Sequence changes in a nanobody against glutaredoxin

The target was glutaredoxin from Desulfuromonas thiophila.

Target sequence: MPEIHFYFSPLCPRCRGARRELERLRQQRPDLTIEEINVLRQPLRSWRAGIRLIPALQAGAQHLSGLWLNPAQLQAFLDRLDADNDRLD

Starting nanobody, numbered sequentially along the chain: QVQLQESGGGLVQPGGSLRLSCAASGSISIFTVVGWYRQAPGKQRELVAAIASGGDTDYADSVKGRFTISRDNAKNTVYLQMNSLKPEDTAVYYCTANHFLRGNTYWGQGTQVTVSS

Predicted starting complex, target first:
């Protein structure tokens, strides 16, 4: 499983909800590794990763971003990661 | 709505210098990242240089030490100083800017740089 990168800003109210959902997922999936990346502190790292809108998640080849990241989108993202990981065998 | 316009391209001999300018129709201080990409014929568009709102810069390995990005927020302009130009630098150079909270990415129309004898 690749590390999940969560891109956020302290100035982003929408990011609070996404963080809450990620913490819930971490409790359900202890195999997940999540790094939080503040785009104001690391804007060029975020840009090189292809991030253009926060909140955003990136892991391996998978990306998810949007104004509101809901539980269904997060689960679909995890399902894509699991599918990619199975193909790597 | 922000428009970006590049200028300063042209034909130059190997080893020569050019300074590209990117003028914005609005304030560039609102963008978290502004930068330059280039695309040579038959190649993918690639990052050349980027500058963050806090002043940090990043460069492609192929241009490090030769190119310098800078910004002047008062003039709403981003610059790319290109020194020690090589034929491999021949491309259309595009200015870009992004605001992570709003997700808007703006691109200019491009300016041609040709490095040839």
């Amino acid at each position: 499983m690749p590390e999940i990168h969560f891109y956020f800003s302290p100035l982003c109210p929408r990011c609070r909800g996404a963080r809450r959902e990620l913490e819930r997922l971490r409790q359900q999936r202890p195999d997940l590794t999540i790094e939080e990346i503040n785009v104001l502190r690391q804007p060029l790292r975020s840009w090189r990763a292809g991030i253009r809108l926060i909140p955003a998640l990136q892991a391996g080849a998978q990306h998810l971003s949007g104004l509101w990241l809901n539980p269904a989108q997060l689960q679909a993202f995890l399902d894509r990661l699991d599918a990619d990981n199975d193909r790597l065998d | 709505q922000v428009q970006l316009q590049e200028s300063g391209g042209g034909l130059v001999q190997p080893g020569g210098s050019l300074r590209l300018s990117c003028a914005a129709s609005g304030s560039i201080s609102i963008f978290t990242v502004v930068g330059w990409y280039r695309q040579a014929p038959g190649k993918q568009r690639e990052l050349v240089a980027a500058i963050a709102s806090g002043g940090d810069t990043d460069y492609a390995d192929s241009v490090k030490g030769r190119f310098t990005i800078s910004r002047d927020n008062a003039k709403n302009t981003v610059y790319l100083q290109m020194n020690s130009l090589k034929p491999e630098d021949t491309a259309v150079y595009y200015c870009t800017a992004n605001h992570f909270l709003r997700g808007n990415t703006y691109w200019g129309q491009g300016t041609q740089v040709t490095v040839s004898s």

All structures, and the effect of each sequence change, were computed predictions rather than measurements.

The first step combined Tyr59→Asp in CDR2 with Thr96→Pro in CDR3, and computed binding went down. Tyr59 had only grazed the target's Arg48, while Thr96 had rested against its Trp47. The variant could not be placed reliably, so there were no new contacts to read. Proline may have distorted the base of CDR3, but the two effects could not be separated.

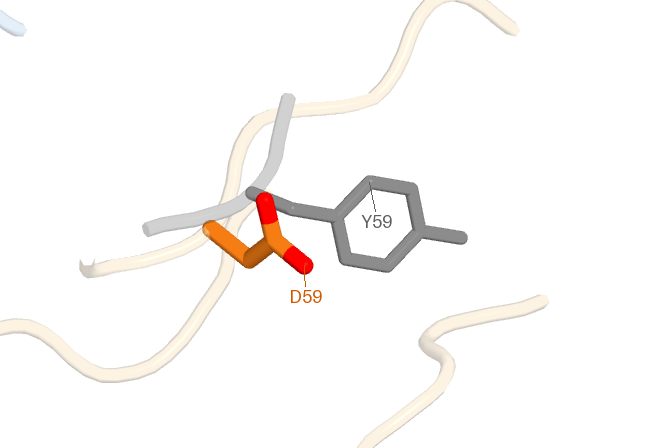
Tyr59→Asp, with the old side chain gray and the new one orange; target residues, blue in close-ups, are too distant to appear here. Each close-up shows one of several predicted models, with close polar atoms joined by dashes; the discussion ignores those that don't recur across predictions.

Asp58→Glu and Tyr59→Arg, both in CDR2, left computed binding about level. Glutamate preserved the salt bridge that Asp58 had made with the target's Arg48 and added some packing against it, while the new arginine found no stable partner. Either acid apparently served, and the starting sequence remained the working design.

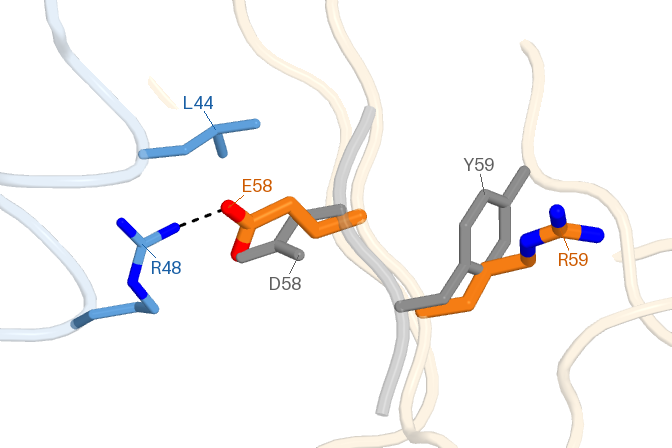
Asp58→Glu and Tyr59→Arg, with the target's Leu44 and Arg48.

Ala52→Trp with Asp56→Val, also in CDR2, was strongly disfavored by the calculation. Ala52 had sat against the target's Pro43 and Leu44, and Asp56 had just brushed Leu44. No dependable arrangement of the complex emerged. An indole may have been too large for a spot where a methyl group met the helix, although the valine could also have contributed.

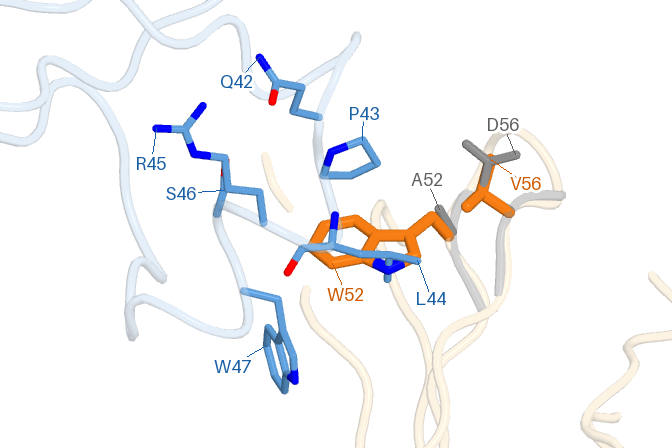
Ala52→Trp and Asp56→Val laid onto the earlier pose, with target residues Gln42 through Trp47.

His99→Asp, alone in CDR3, was expected to help, and it entered the working design. Both histidine and aspartate made only glancing contact with the target's Arg52, so the contacts did not explain the gain. A negative charge near an arginine-rich surface may have offered some longer-range attraction.

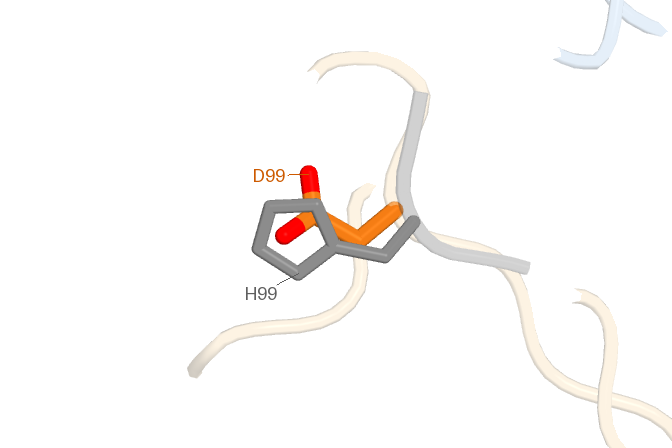
His99→Asp, with no target residue near enough to draw.

Phe100→Leu and Thr105→Glu, both in CDR3, gave what was expected to be a weaker binder. Phe100 had lain among the target's Val39, Pro43, Ser46, Trp47, Ile51, Arg52 and Ile54. Leucine kept the backbone hydrogen bond to Ile54 but reached only Val39, Arg52 and Ile54. Glu105 formed a salt bridge with Arg52, which threonine had scarcely touched, while the nanobody's Asn98 lost its hydrogen bond to that arginine's backbone. The new ion pair seemingly could not offset the losses.

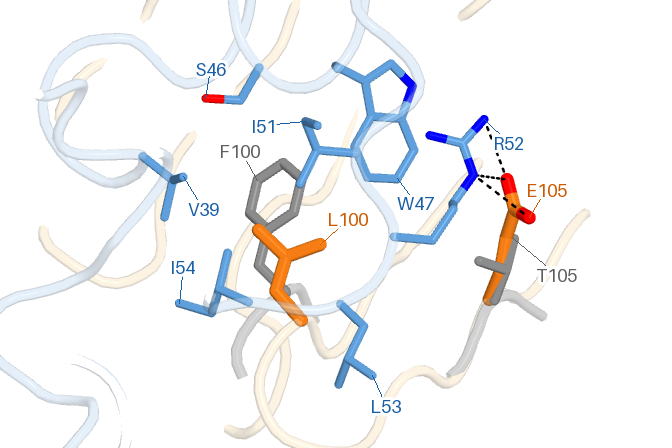
Phe100→Leu and Thr105→Glu, with target residues including Val39, Trp47, Arg52 and Ile54.

With Ser53→Tyr in CDR2 and Thr105→Arg in CDR3, computed binding rose sharply, and both were carried forward. Neither serine nor tyrosine at position 53 held a lasting contact. Arg105 lay against the target's Trp47 and Arg52, despite the like charge of the latter. Arginine's flat guanidinium group can stack on aromatic rings and even on other arginines, which may have outweighed the repulsion.

The nanobody also shifted, bringing Phe31 of CDR1 onto the target's Ser9, Leu11 and Cys12. In exchange, its Thr32 left the target's Pro43, its Val33 left Leu44, and its Tyr37 gave up a hydrogen bond to Trp47. This step alone could not divide the credit between the substitutions.

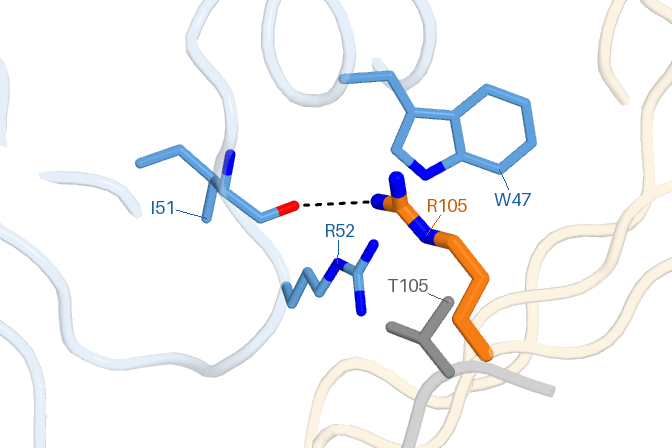
Thr105→Arg, with the target's Trp47, Ile51 and Arg52.

Arg105→Asp on its own was expected to hurt badly. Aspartate made a salt bridge with the target's Arg52 but no longer covered Trp47. The nanobody moved, recovering some of its original helix contacts and lifting Phe31 off the target's Ser9, Leu11 and Cys12. This isolated position 105 and suggested that reach and packing there mattered more than complementary charge.

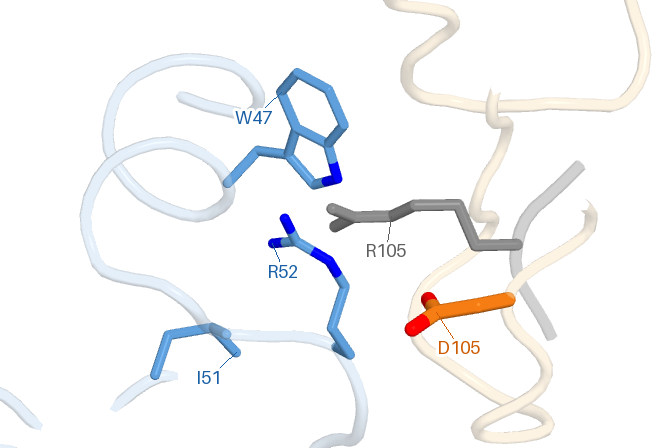
Arg105→Asp, with the target's Trp47, Ile51 and Arg52.

The calculation was essentially indifferent to Tyr59→Ile in CDR2 paired with Leu101→Phe in CDR3, and neither was kept. Position 59 stayed at the fringe of the target's Leu44. Phenylalanine, like leucine, leaned on the target's Cys12 and Arg14 and hydrogen-bonded to Arg14 through its backbone, an interaction that need not depend on the side chain.

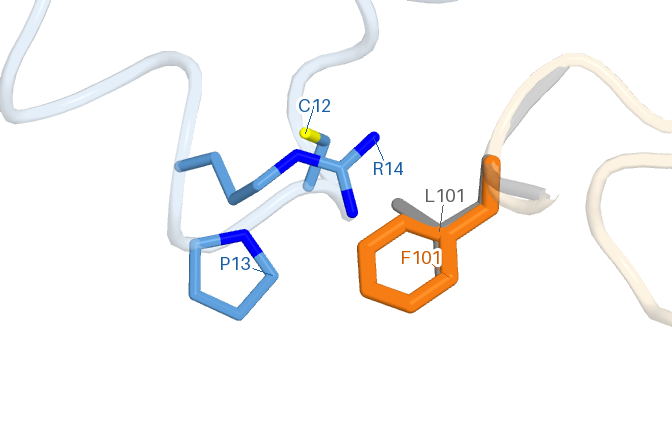
Leu101→Phe, with the target's Cys12, Pro13 and Arg14.

When Leu101→Phe was combined with Arg105→Asp, computed binding fell steeply. Phe101 now spread over the target's Ser9, Leu11, Cys12 and Ile54, while Asp105 touched Arg52 without reaching Trp47. The pose changed, and the nanobody's Phe31 again left the Ser9 to Cys12 loop. Since the aspartate had done similar damage alone, it was the likelier cause, and phenylalanine did not rescue it.

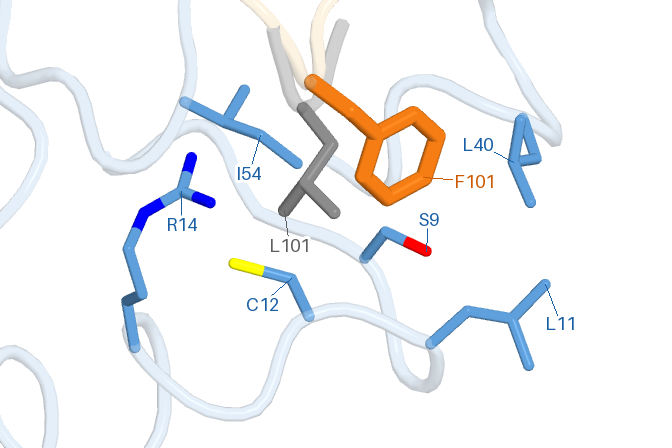
Leu101→Phe, with target residues including Ser9, Leu11, Cys12 and Ile54.

Val33→Ile in CDR1 with Arg105→Asn was expected to make a much weaker binder. Isoleucine added the target's Leu44 to valine's contacts with Pro43 and Trp47, but asparagine hardly reached Trp47 or Arg52. The nanobody shifted, and its Phe31 lost the same loop. A shorter neutral residue seemed a poor replacement for arginine, though the isoleucine may have shared the blame.

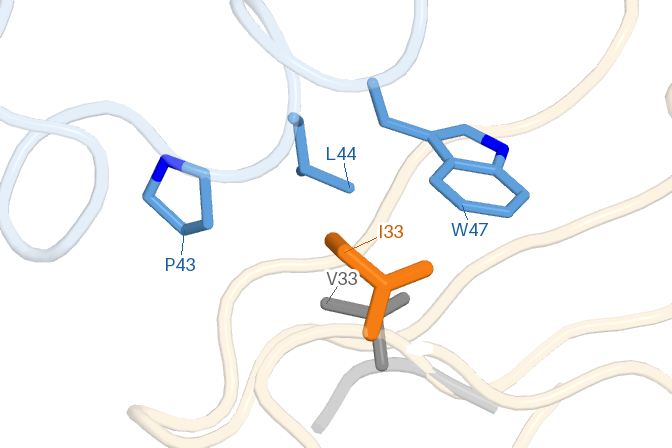
Val33→Ile, with the old binder laid onto the new pose beside the target's Pro43, Leu44 and Trp47.

The calculation disfavored Ile30→Val in CDR1 together with Asp58→Pro in CDR2. Position 30 only skimmed the target's Leu11 and Leu40 either way. In the working design, Asp58 packed against the target's Pro43 and Leu44 and hydrogen-bonded to the Leu44 backbone. Proline retained the packing but had no polar side chain for that bond, a plausible though unisolated reason for the decline.

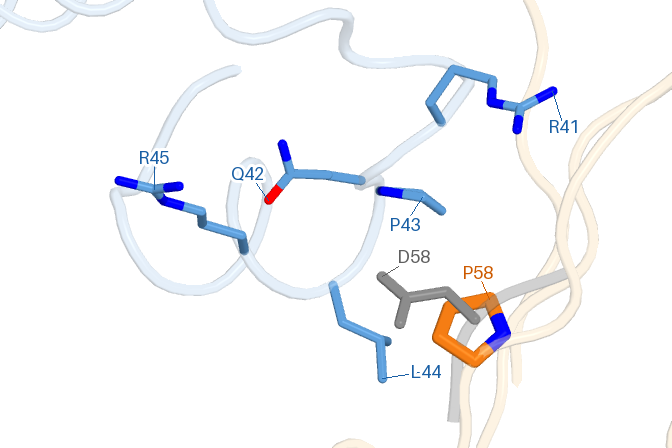
Asp58→Pro, with target residues Arg41 through Arg45.

Val33→Ile was then made alone, and it lowered computed binding. The larger side chain kept the target's Pro43 and Trp47 and also reached Leu40, but the nanobody's Asp58 lost its hydrogen bond to the Leu44 backbone. An extra methyl group may have been enough to nudge the helix out of register with CDR2.

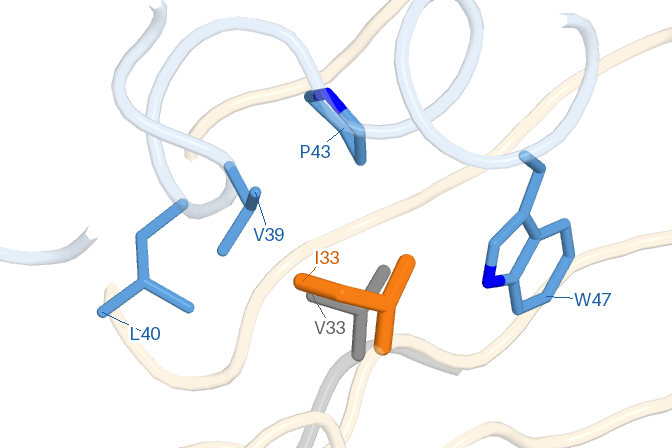
Val33→Ile, with the target's Val39, Leu40, Pro43 and Trp47.

Val33→His with Phe100→Leu was expected to hurt a great deal. Histidine kept valine's partners and added a hydrogen bond to the backbone of the target's Pro43. Leucine lost the ring's contacts with the target's Ser46 and Trp47, as it had before, and the nanobody's Ala50 and Ala52 came away from Pro43 and Leu40, respectively. Crowding at position 33 and underfilling at position 100 could both have contributed.

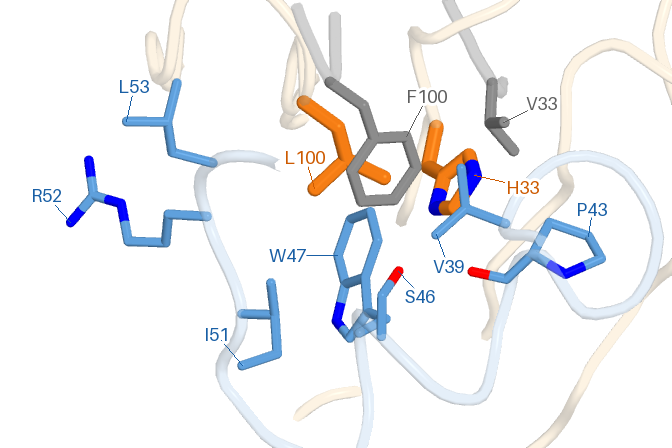
Phe100→Leu and Val33→His, with target residues including Val39, Pro43, Ser46 and Trp47.

Ala50→Ile in CDR2 and Asn98→Asp in CDR3 made little difference to computed binding, so the working design stood. Isoleucine held the target's Leu44 and Trp47 but let go of Pro43. Asp98 hydrogen-bonded to Trp47 and packed against Arg52, whereas asparagine had packed against Trp47 and bonded to the Arg52 backbone. As the pose adjusted, the nanobody's Phe31 traded the target's Cys12 for Val39 and Leu40. Gains and losses appeared to cancel.

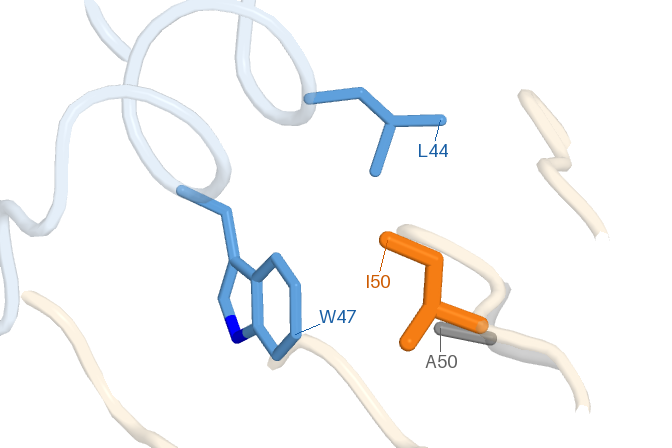
Ala50→Ile, with the old binder laid onto the new pose beside the target's Leu44 and Trp47.

The single substitution Phe100→Ile was heavily disfavored by the calculation. The backbone hydrogen bond with the target's Ile54 survived, but the side chain lost Ser46, Trp47 and Arg52 while picking up Leu53. The nanobody moved, and its Phe31 disengaged from the Ser9 to Cys12 loop. Hydrophobicity alone was evidently insufficient, and the site seemed to need the length and flat face of the ring.

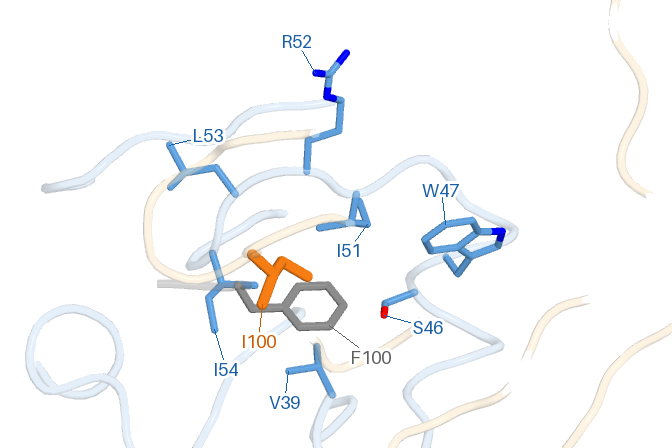
Phe100→Ile, with target residues including Val39, Ser46, Trp47 and Ile54.

Asn98→Ala together with Arg105→Asp sent computed binding far down. Alanine still touched the target's Trp47 but could not hydrogen-bond to the Arg52 backbone. Asp105 again exchanged packing on Trp47 for a salt bridge with Arg52, and the nanobody's Phe31 left its loop as the pose changed. The result resembled that of Arg105→Asp alone, leaving the cost of the alanine uncertain.

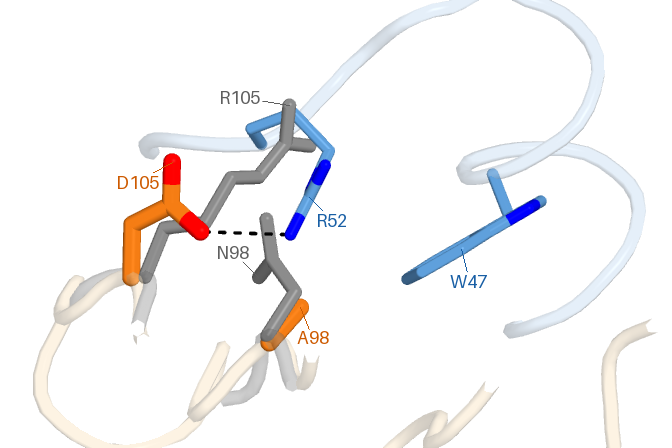
Arg105→Asp and Asn98→Ala, with the old binder laid onto the new pose beside the target's Trp47 and Arg52.

Thr96→Ala and Gly103→Asp, both in CDR3, were expected to yield a far weaker binder. Alanine kept little of threonine's contact with the target's Trp47. Gly103 had lightly touched the target's Arg52 and Leu53, and aspartate brushed only Leu53. The nanobody shifted, taking Phe31 off Leu11 and Cys12. Lost packing, lost glycine flexibility or both may have been responsible.

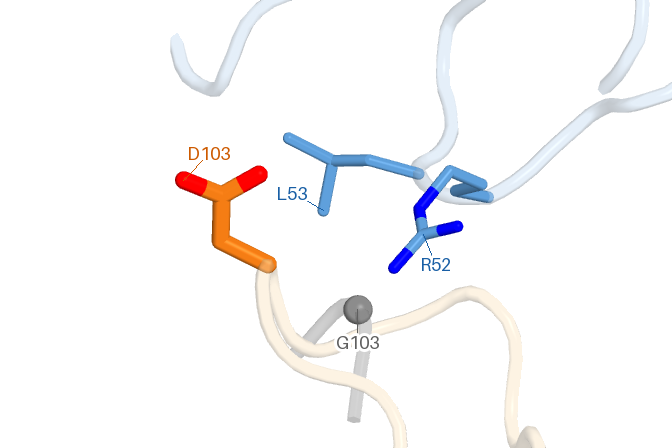
Gly103→Asp, with the target's Arg52 and Leu53.

The best design overall was the one reached at the sixth step, carrying Ser53→Tyr, His99→Asp and Thr105→Arg. It was expected to be a much stronger binder than the starting nanobody, and its interface was predicted with moderate confidence.

Final sequence: QVQLQESGGGLVQPGGSLRLSCAASGSISIFTVVGWYRQAPGKQRELVAAIAYGGDTDYADSVKGRFTISRDNAKNTVYLQMNSLKPEDTAVYYCTANDFLRGNRYWGQGTQVTVSS

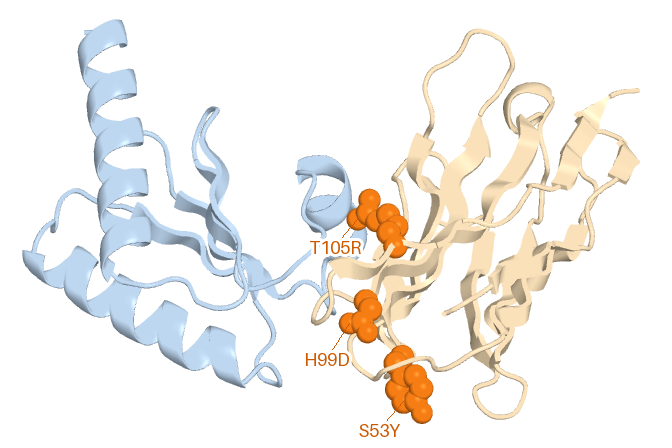
The whole final complex, with the target pale blue, the nanobody pale orange and the side chains that differ from the start as orange spheres.

Taken together, the predictions favored a binder that surrounded the target's Trp47 while also reaching its Ser9 to Cys12 loop. In CDR3, that meant an aromatic ring at position 100, with its backbone bonded to the target's Ile54, and arginine at 105 lying across Trp47 and Arg52. Thr96 and a hydrogen-bonding residue at 98 supported this patch, aspartate was preferred to histidine at 99, and leucine or phenylalanine served at 101. In the other loops, the favored arrangement had Phe31 on the target's Ser9, Leu11 and Cys12, a compact valine at 33, a small residue at 52, Asp56 paired with the target's Arg41, and Asp58 bonded to its Leu44 backbone. The contribution of the nanobody's Tyr53 was never isolated.

The predictions argued against aliphatic replacements at 100, extra bulk at 33, and a short acid at 105, even when it formed a salt bridge. Proline at 58 or 96, tryptophan at 52, alanine at 96 and aspartate at 103 were also suspect, though each appeared only as half of a disfavored pair.